# Designing a minibinder against a Yersiniaceae OmpR/PhoB-type domain

The binder covers a surface of strands and loops on an OmpR/PhoB-type domain-containing protein from Yersiniaceae, pairing with an exposed strand near the N-terminus and resting on neighboring hydrophobic side chains. All structures and effects here come from computational prediction rather than measurement.

Target: MDVTSQFKYVAARITKAGESGLLLFGYIINDEYQVDIKSSSVIKLYNTIEYPHQGEERFTNYLRLRETMLRLLTYLLAHASCGYVSNQELLVQVWENHNLSSSTTRLTQVISELKARLSKIGIADDFIKSSRGKGYTLRGASVTPLYIKKI

Starting 65-residue binder, the first parent sequence: MKKYYIVVEVEFENGYIARGVVYDEDDEYIYANAFYLDDDKIYNIKLIFDKDGKLLYKAVFELEQ

Backbone model:
């Protein structure tokens, strides 16, 4: 729904991404999805949508993720794009360093749930890949971190 | 060749800053989206700039779940 008249803006600006000393605010996945850390959201970029017609939609246009699941996703985006992140590293970084108990069973359950939620926005089931003894990887996906200038 | 994204920011009169990226560019225009969270809703701000970076077009759409 077009709600342009409800919003008053003062400026719109373009800035160069990737400068050092900047604040990480999100990621782009496969040129199609933006992860926004502050809002705990995964958002489909409209530029790749062929035609969501008015009426029935097959995919949702955005997701909200709970804190632990967002932490898991963003850790994988940051560390697993070119190789594997081990189960042990994920248990420490996503649960134990945040004062939560953890187990391999819990990790597997949350990975499975994360994959199911991402599929609702159209991210393929094989986006998060597993290998026995190695852990998880996003190899094969394009993952680009997004930075803004800290004021 | 590394992929990078050009970031856009939209500042509103109430002090919110919506952020996003340039997603396309042709010979005349630069196309971008920004996203803004307000209360349980996410808005898509669609932007078109000229090649000098001057804003030519803005539209705001509420995203459906």
């Amino acid at each position: 729904m077009d709600v342009t008249s409800q919003f008053k803006y003062v400026a719109a600006r373009i800035t160069k991404a990737g400068e050092s000393g900047l604040l990480l605010f999100g990621y782009i996945i496969n040129d199609e999805y933006q992860v926004d850390i502050k809002s705990s959201s995964v958002i489909k970029l409209y530029n790749t949508i062929e035609y969501p017609h008015q009426g029935e939609e097959r995919f949702t246009n955005y997701l909200r993720l709970r804190e632990t699941m967002l932490r898991l996703l963003t850790y994988l985006l940051a560390h697993a794009s070119c190789g594997y992140v081990s189960n042990q590293e994920l248990l420490v970084q996503v649960w134990e360093n945040h004062n939560l108990s953890s187990s391999t069973t819990r990790l597997t359950q949350v990975i499975s749930e994360l994959k199911a939620r991402l599929s609702k926005i159209g991210i393929a089931d094989d986006f998060i890949k597993s290998s026995r003894g190695k852990g998880y990887t996003l190899r094969g996906a394009s993952v680009t971190p997004l930075y803004i200038k800290k004021i | 060749m590394k992929k990078y994204y050009i970031v856009v920011e939209v500042e509103f009169e109430n002090g919110y800053i919506a952020r996003g990226v340039v997603y396309d560019e042709d010979d005349e225009y630069i196309y971008a989206n920004a996203f803004y969270l307000d209360d349980d809703k996410i808005y898509n701000i669609k932007l078109i700039f000229d090649k000098d970076g001057k804003l030519l077009y803005k539209a705001v759409f509420e995203l459906e779940q």

Substitutions always refer to the binder.

## Trial 1: V21->S, K46->S, E62->R

V21 rests on target I28 and L146, K46 grazes target Y46, and E62 pairs its backbone with target M1. The variant comes out behind in the prediction, with no reliable pose. Serine may leave the I28/L146 patch poorly covered.

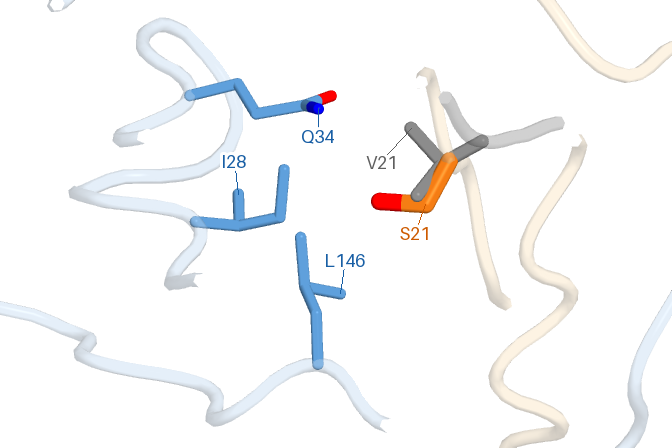
V21->S near target I28, Q34 and L146, with the old side chain gray, the new one orange and target residues blue. These views use one predicted model apiece and draw its polar contacts as dashes; only those that persist from model to model count as bonds in the text.

## Trial 2: F12->M, E13->K, E64->D

F12 lies against target F7 and Y9, E13 pairs with target K8, and E64 sits near the like-charged target E57. The set is predicted to be neutral. Its placement is uncertain, so contacts cannot explain why.

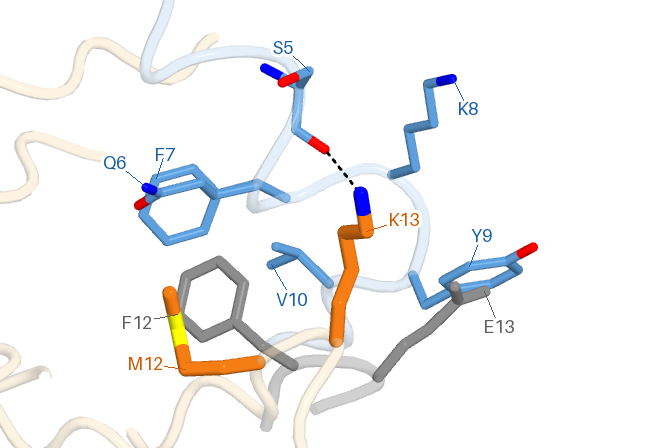
E13->K and F12->M near target F7, K8, Y9 and V10.

## Trial 3: V7->I, V8->W

V7 pairs with target T15 and touches A17, F25 and I148, while V8 meets target I14. The predicted effect is negative, and no dependable pose emerges. Larger side chains may crowd the paired strands.

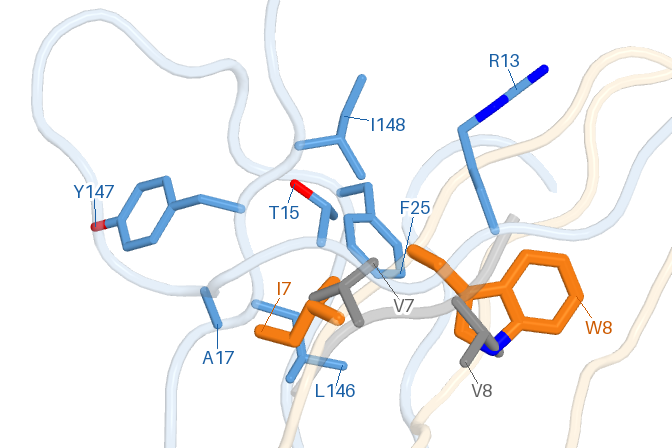
V7->I and V8->W overlaid on the parent's pose, near target R13, T15 and F25.

## Trial 4: V7->L, V21->L, Y43->M

The valines cover the target patch around F25 and I28, and Y43 contacts target V3 and F7. These changes are predicted to be deleterious, leaving the pose unresolved. Leucine keeps the hydrophobicity, so shape may matter: valine's branching near the backbone suits strands.

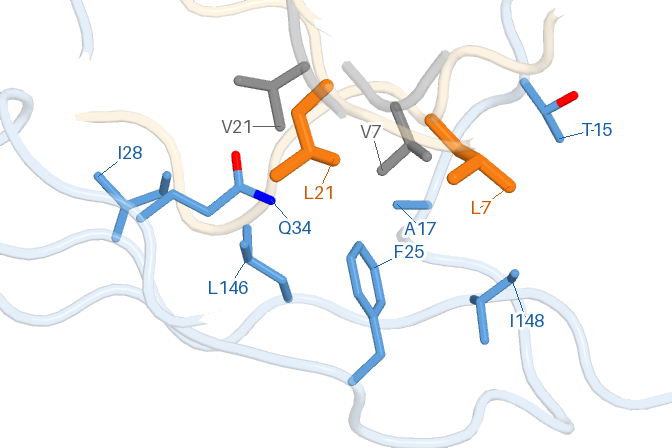
V7->L and V21->L near target F25, I28 and L146.

## Trial 5: E11->M, F12->Y, G53->I

E11 pairs with target V10 and A11 and forms a salt bridge with R13. F12 touches target F7 and Y9, and G53 skims target I14. The variant falls behind, without a trustworthy predicted pose. Losing the charge or the flexible loop glycine could be responsible.

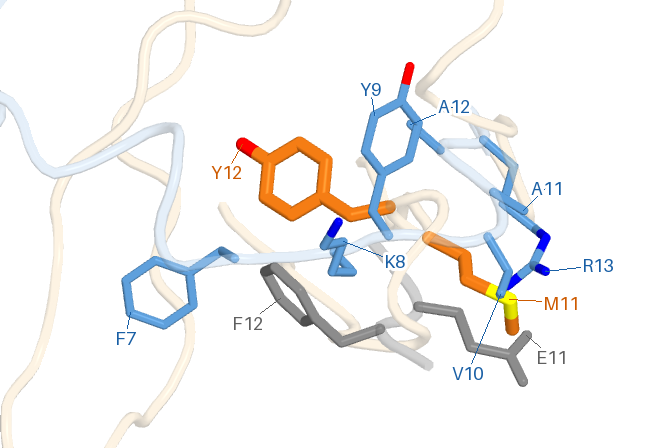
F12->Y and E11->M overlaid on the parent's pose, near target F7, Y9 and R13.

## Trial 6: I42->T, F49->N, F61->E

I42 contacts target I43 and Y62, F49 covers target A12 and I14, and F61 meets target M1 and D2. The trio is predicted to destabilize the complex, and placement is unclear. Making several hydrophobic contacts polar at once is a plausible cause.

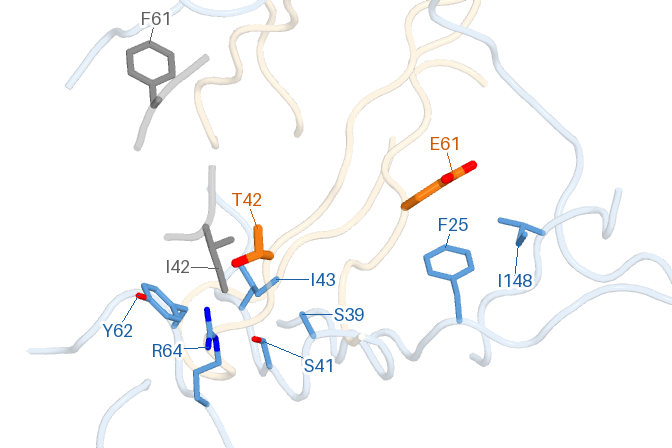
I42->T and F61->E overlaid on the parent's pose, with target F25, I43 and Y62 among the residues drawn.

## Trial 7: E9->F, R19->L, D40->Q

E9 holds target R13 through backbone pairing and a salt bridge, R19 leans on target F25, and D40 brushes target Y62. The predicted effect is negative, with no convincing pose. Phenylalanine cannot replace the charge pairing, which may contribute.

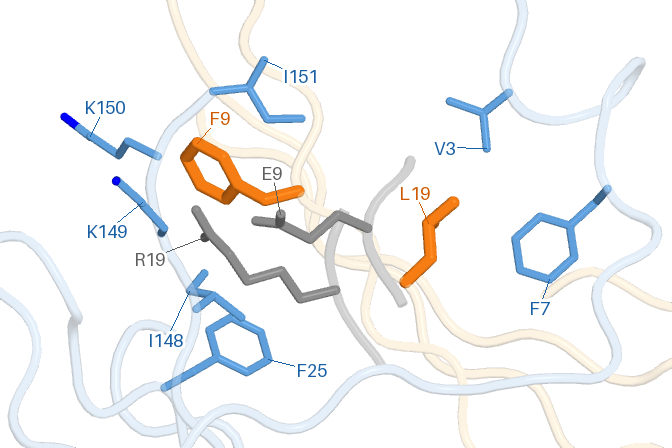
E9->F and R19->L near target F7, F25 and I148.

## Trial 8: G20->W, N44->W, F49->W

G20 lightly touches target F25 and Q34, N44 grazes target Y46, and F49 sits on target A12 and I14. The prediction puts this variant behind and cannot place it reliably. The tryptophans may simply be too bulky.

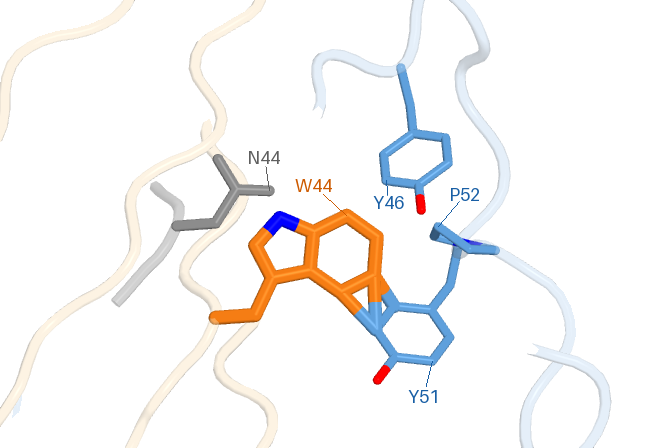
N44->W near target Y46, Y51 and P52.

## Trial 9: V8->A, F35->S

V8 touches target I14, and F35 spans target Q34, I43 and L45. Shrinking both is predicted to be deleterious. The pose is uncertain, but lost hydrophobic coverage is a likely reason.

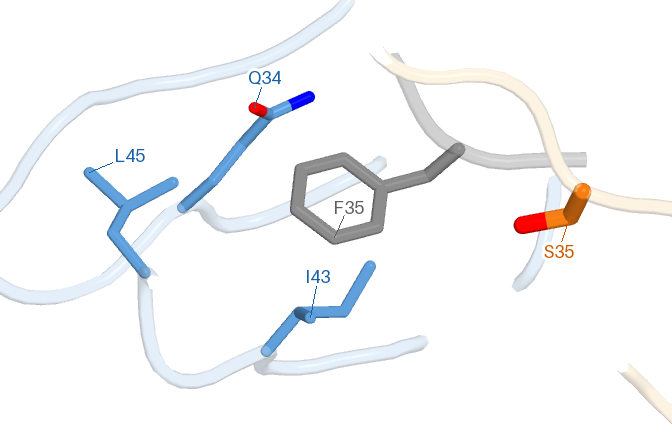
F35->S overlaid on the parent's pose, near target Q34, I43 and L45.

## Trial 10: N33->E, F61->Y

N33 only skims target Y46 and N47, while F61 lies on target M1 and D2. The pair comes out ahead in the prediction and becomes the parent sequence. E33 packs against target Y46 and hydrogen-bonds to its backbone, and Y61 keeps the old contacts. The added bond may help, though neither substitution is tested alone.

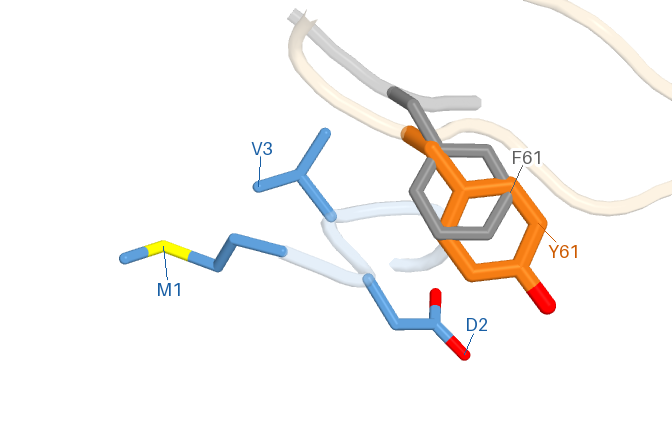
F61->Y near target M1, D2 and V3.

## Trial 11: F12->E, Y23->S

F12 rests on target F7 and Y9, and Y23 contacts target N47 in the starting model. The predicted effect is strongly negative, with no credible pose. A carboxylate is probably a poor partner for those aromatic rings.

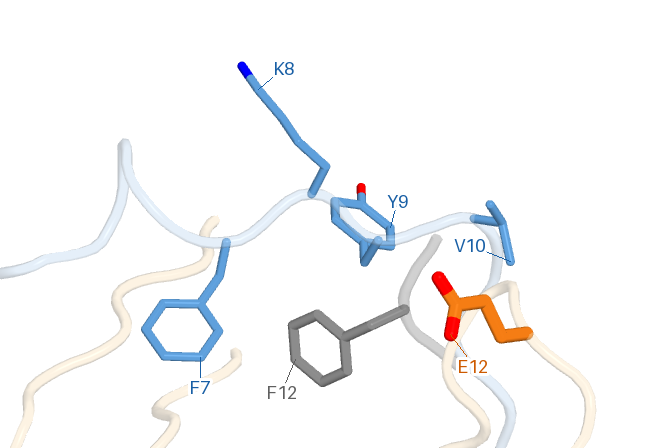
F12->E overlaid on the parent's pose, near target F7, K8, Y9 and V10.

## Trial 12: V7->T, I42->F, Y61->R

V7 now touches target F25 and L146, I42 meets target I43 and Y62, and Y61 covers target M1 and D2. The set is predicted to stabilize the complex, and all three carry forward. T7 keeps its pairing with target T15 and adds a hydrogen bond to the Y147 backbone, plausibly because threonine offers valine's shape plus a hydroxyl. F42 retains its partners, while R61 barely reaches target M1.

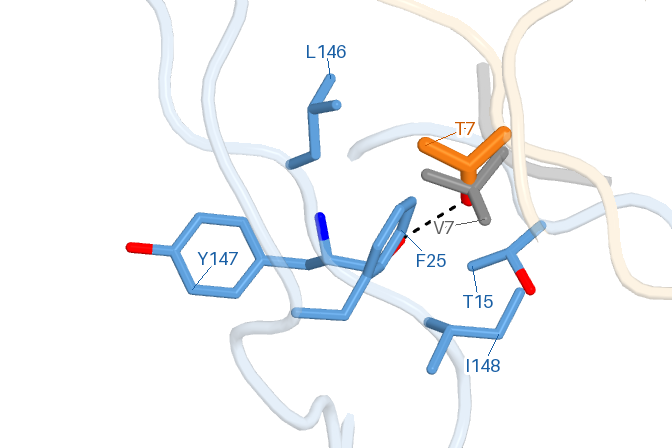
V7->T near target T15, F25, L146 and Y147.

## Trial 13: V8->A, L55->Q, E64->D

V8 contacts target I14, L55 lies on target Y9 and A12, and E64 bonds through its backbone to target N61. This variant comes out far behind in the prediction. A8 scarcely reaches target I14, Q55 adds a hydrogen bond to target Y9, and D64 keeps the backbone bond. Weaker hydrophobic packing probably outweighs the new bond.

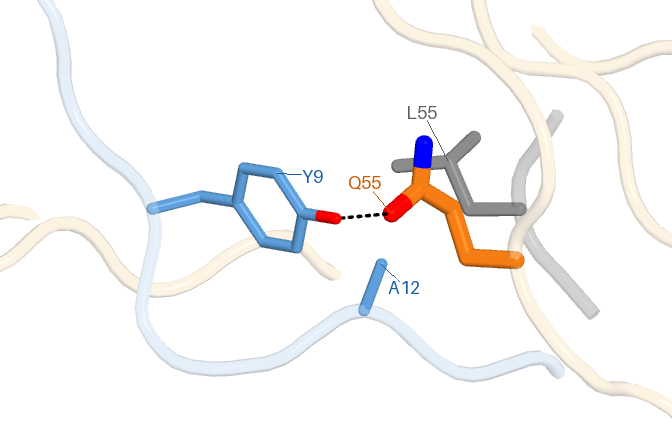
L55->Q near target Y9 and A12.

## Trial 14: I6->D, F12->L, E64->K

I6 grazes target I14 and T15, F12 touches target F7 and Y9, and E64 bonds to target N61. The combination is predicted to be beneficial and becomes the parent sequence. D6 gains a salt bridge with target K16 and a hydrogen bond to the A17 backbone, a plausible source of the gain. L12 keeps only target Y9, suggesting a ring is dispensable here, and K64 preserves the backbone bond.

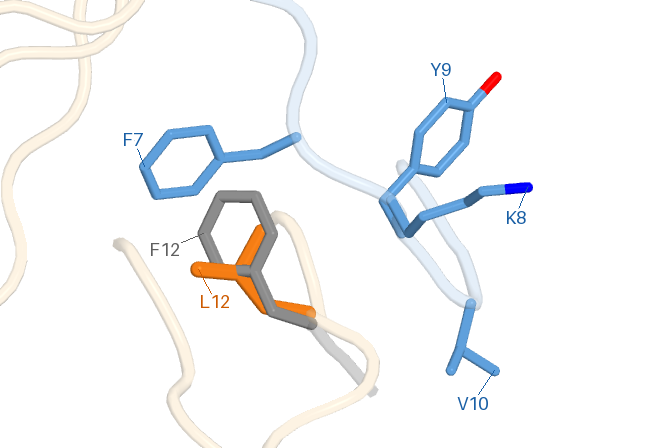
F12->L near target F7, K8, Y9 and V10.

## Trial 15: T7->V, E9->T, E11->R

T7 bonds to the target Y147 backbone, E9 forms a salt bridge with target R13, and E11 pairs with target V10 and A11. The changes are predicted to destabilize the complex greatly, and no reliable pose remains. Removing the hydroxyl and both acids while adding a positive charge near target R13 likely spoils the polar match.

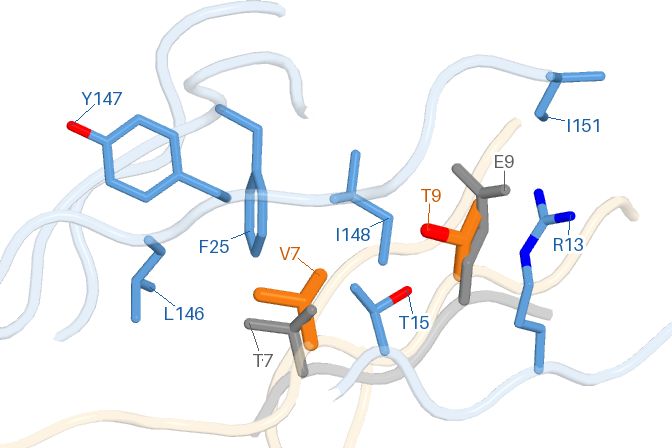
T7->V and E9->T overlaid on the parent's pose, near target R13, T15 and Y147.

## Trial 16: Y36->W, G53->P, Y57->W

Y36 touches target F7, G53 skims target I14, and Y57 has no consistent partner. The predicted effect is strongly negative. W36 still meets target F7, but P53 and W57 make no stable contact, the binder shifts, and V8 loses target I14. Proline may distort the loop.

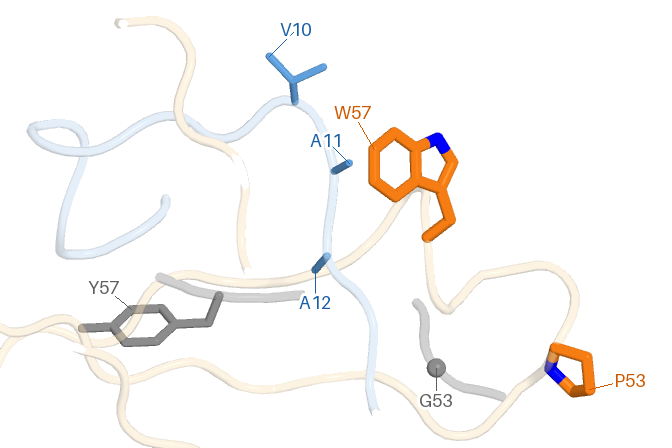
Y57->W and G53->P near target V10, A11 and A12, with the parent overlaid on the new pose.

## Trial 17: L37->V, N44->E, K58->M

L37 contacts target S39 and R64, and N44 brushes target N47. K58 lies along target F7 and Y9, hydrogen-bonding to the F7 backbone. The variant comes out ahead in the prediction, and all three are kept. V37 and M58 preserve the packing, and E44 forms a salt bridge with target R58. Binder R19 also gains one with target D36, so better charge pairing may explain the result.

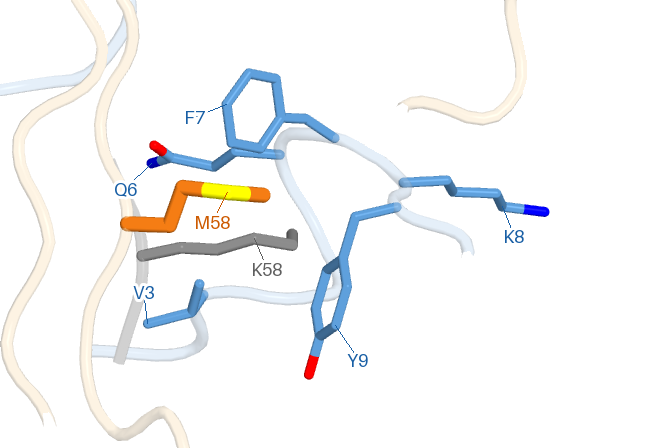
K58->M near target F7, K8 and Y9.

## What this target wants

The best design overall comes from trial 17. It is far ahead of the start in the prediction, with a confidently modelled interface.

Final sequence: MKKYYDTVEVELENGYIARGVVYDEDDEYIYAEAFYVDDDKFYEIKLIFDKDGKLLYMAVRELKQ

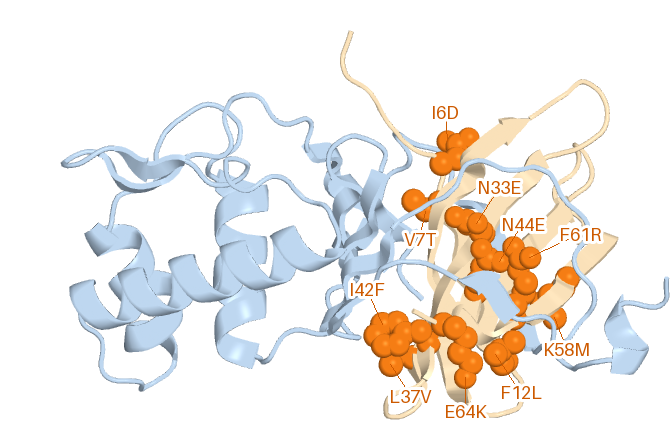
The final complex, with the target pale blue, the binder pale orange and side chains that differ from the start as orange spheres.

The predictions favor backbone pairing between binder residues 7–13 and target K8–T15. In the final model, the binder's last strand also pairs with target G55–T60, having left the target's N-terminus. Substitutions were tested in groups, so individual preferences remain inferences.

On the binder's first strand, the favored pattern is threonine at 7 to reach the target Y147 backbone, valine at 8 against target I14, acids at 9 and 11 near target R13, and a nonpolar residue at 12 against target Y9. Elsewhere, hydrophobic binder residues suit the exposed patches: V21 on target I28 and L146, F35 and F42 around target I43, F49 on target I14, and L55 and M58 on target Y9. Acids at binder positions 6 and 44 complement target K16 and R58, while binder R19 complements target D36.

The predictions disfavor sets that shrink these hydrophobic contacts or make them polar, enlarge binder positions 7, 8 or 21, remove the acids at 9 and 11, add tryptophans, or replace the loop glycine at 53.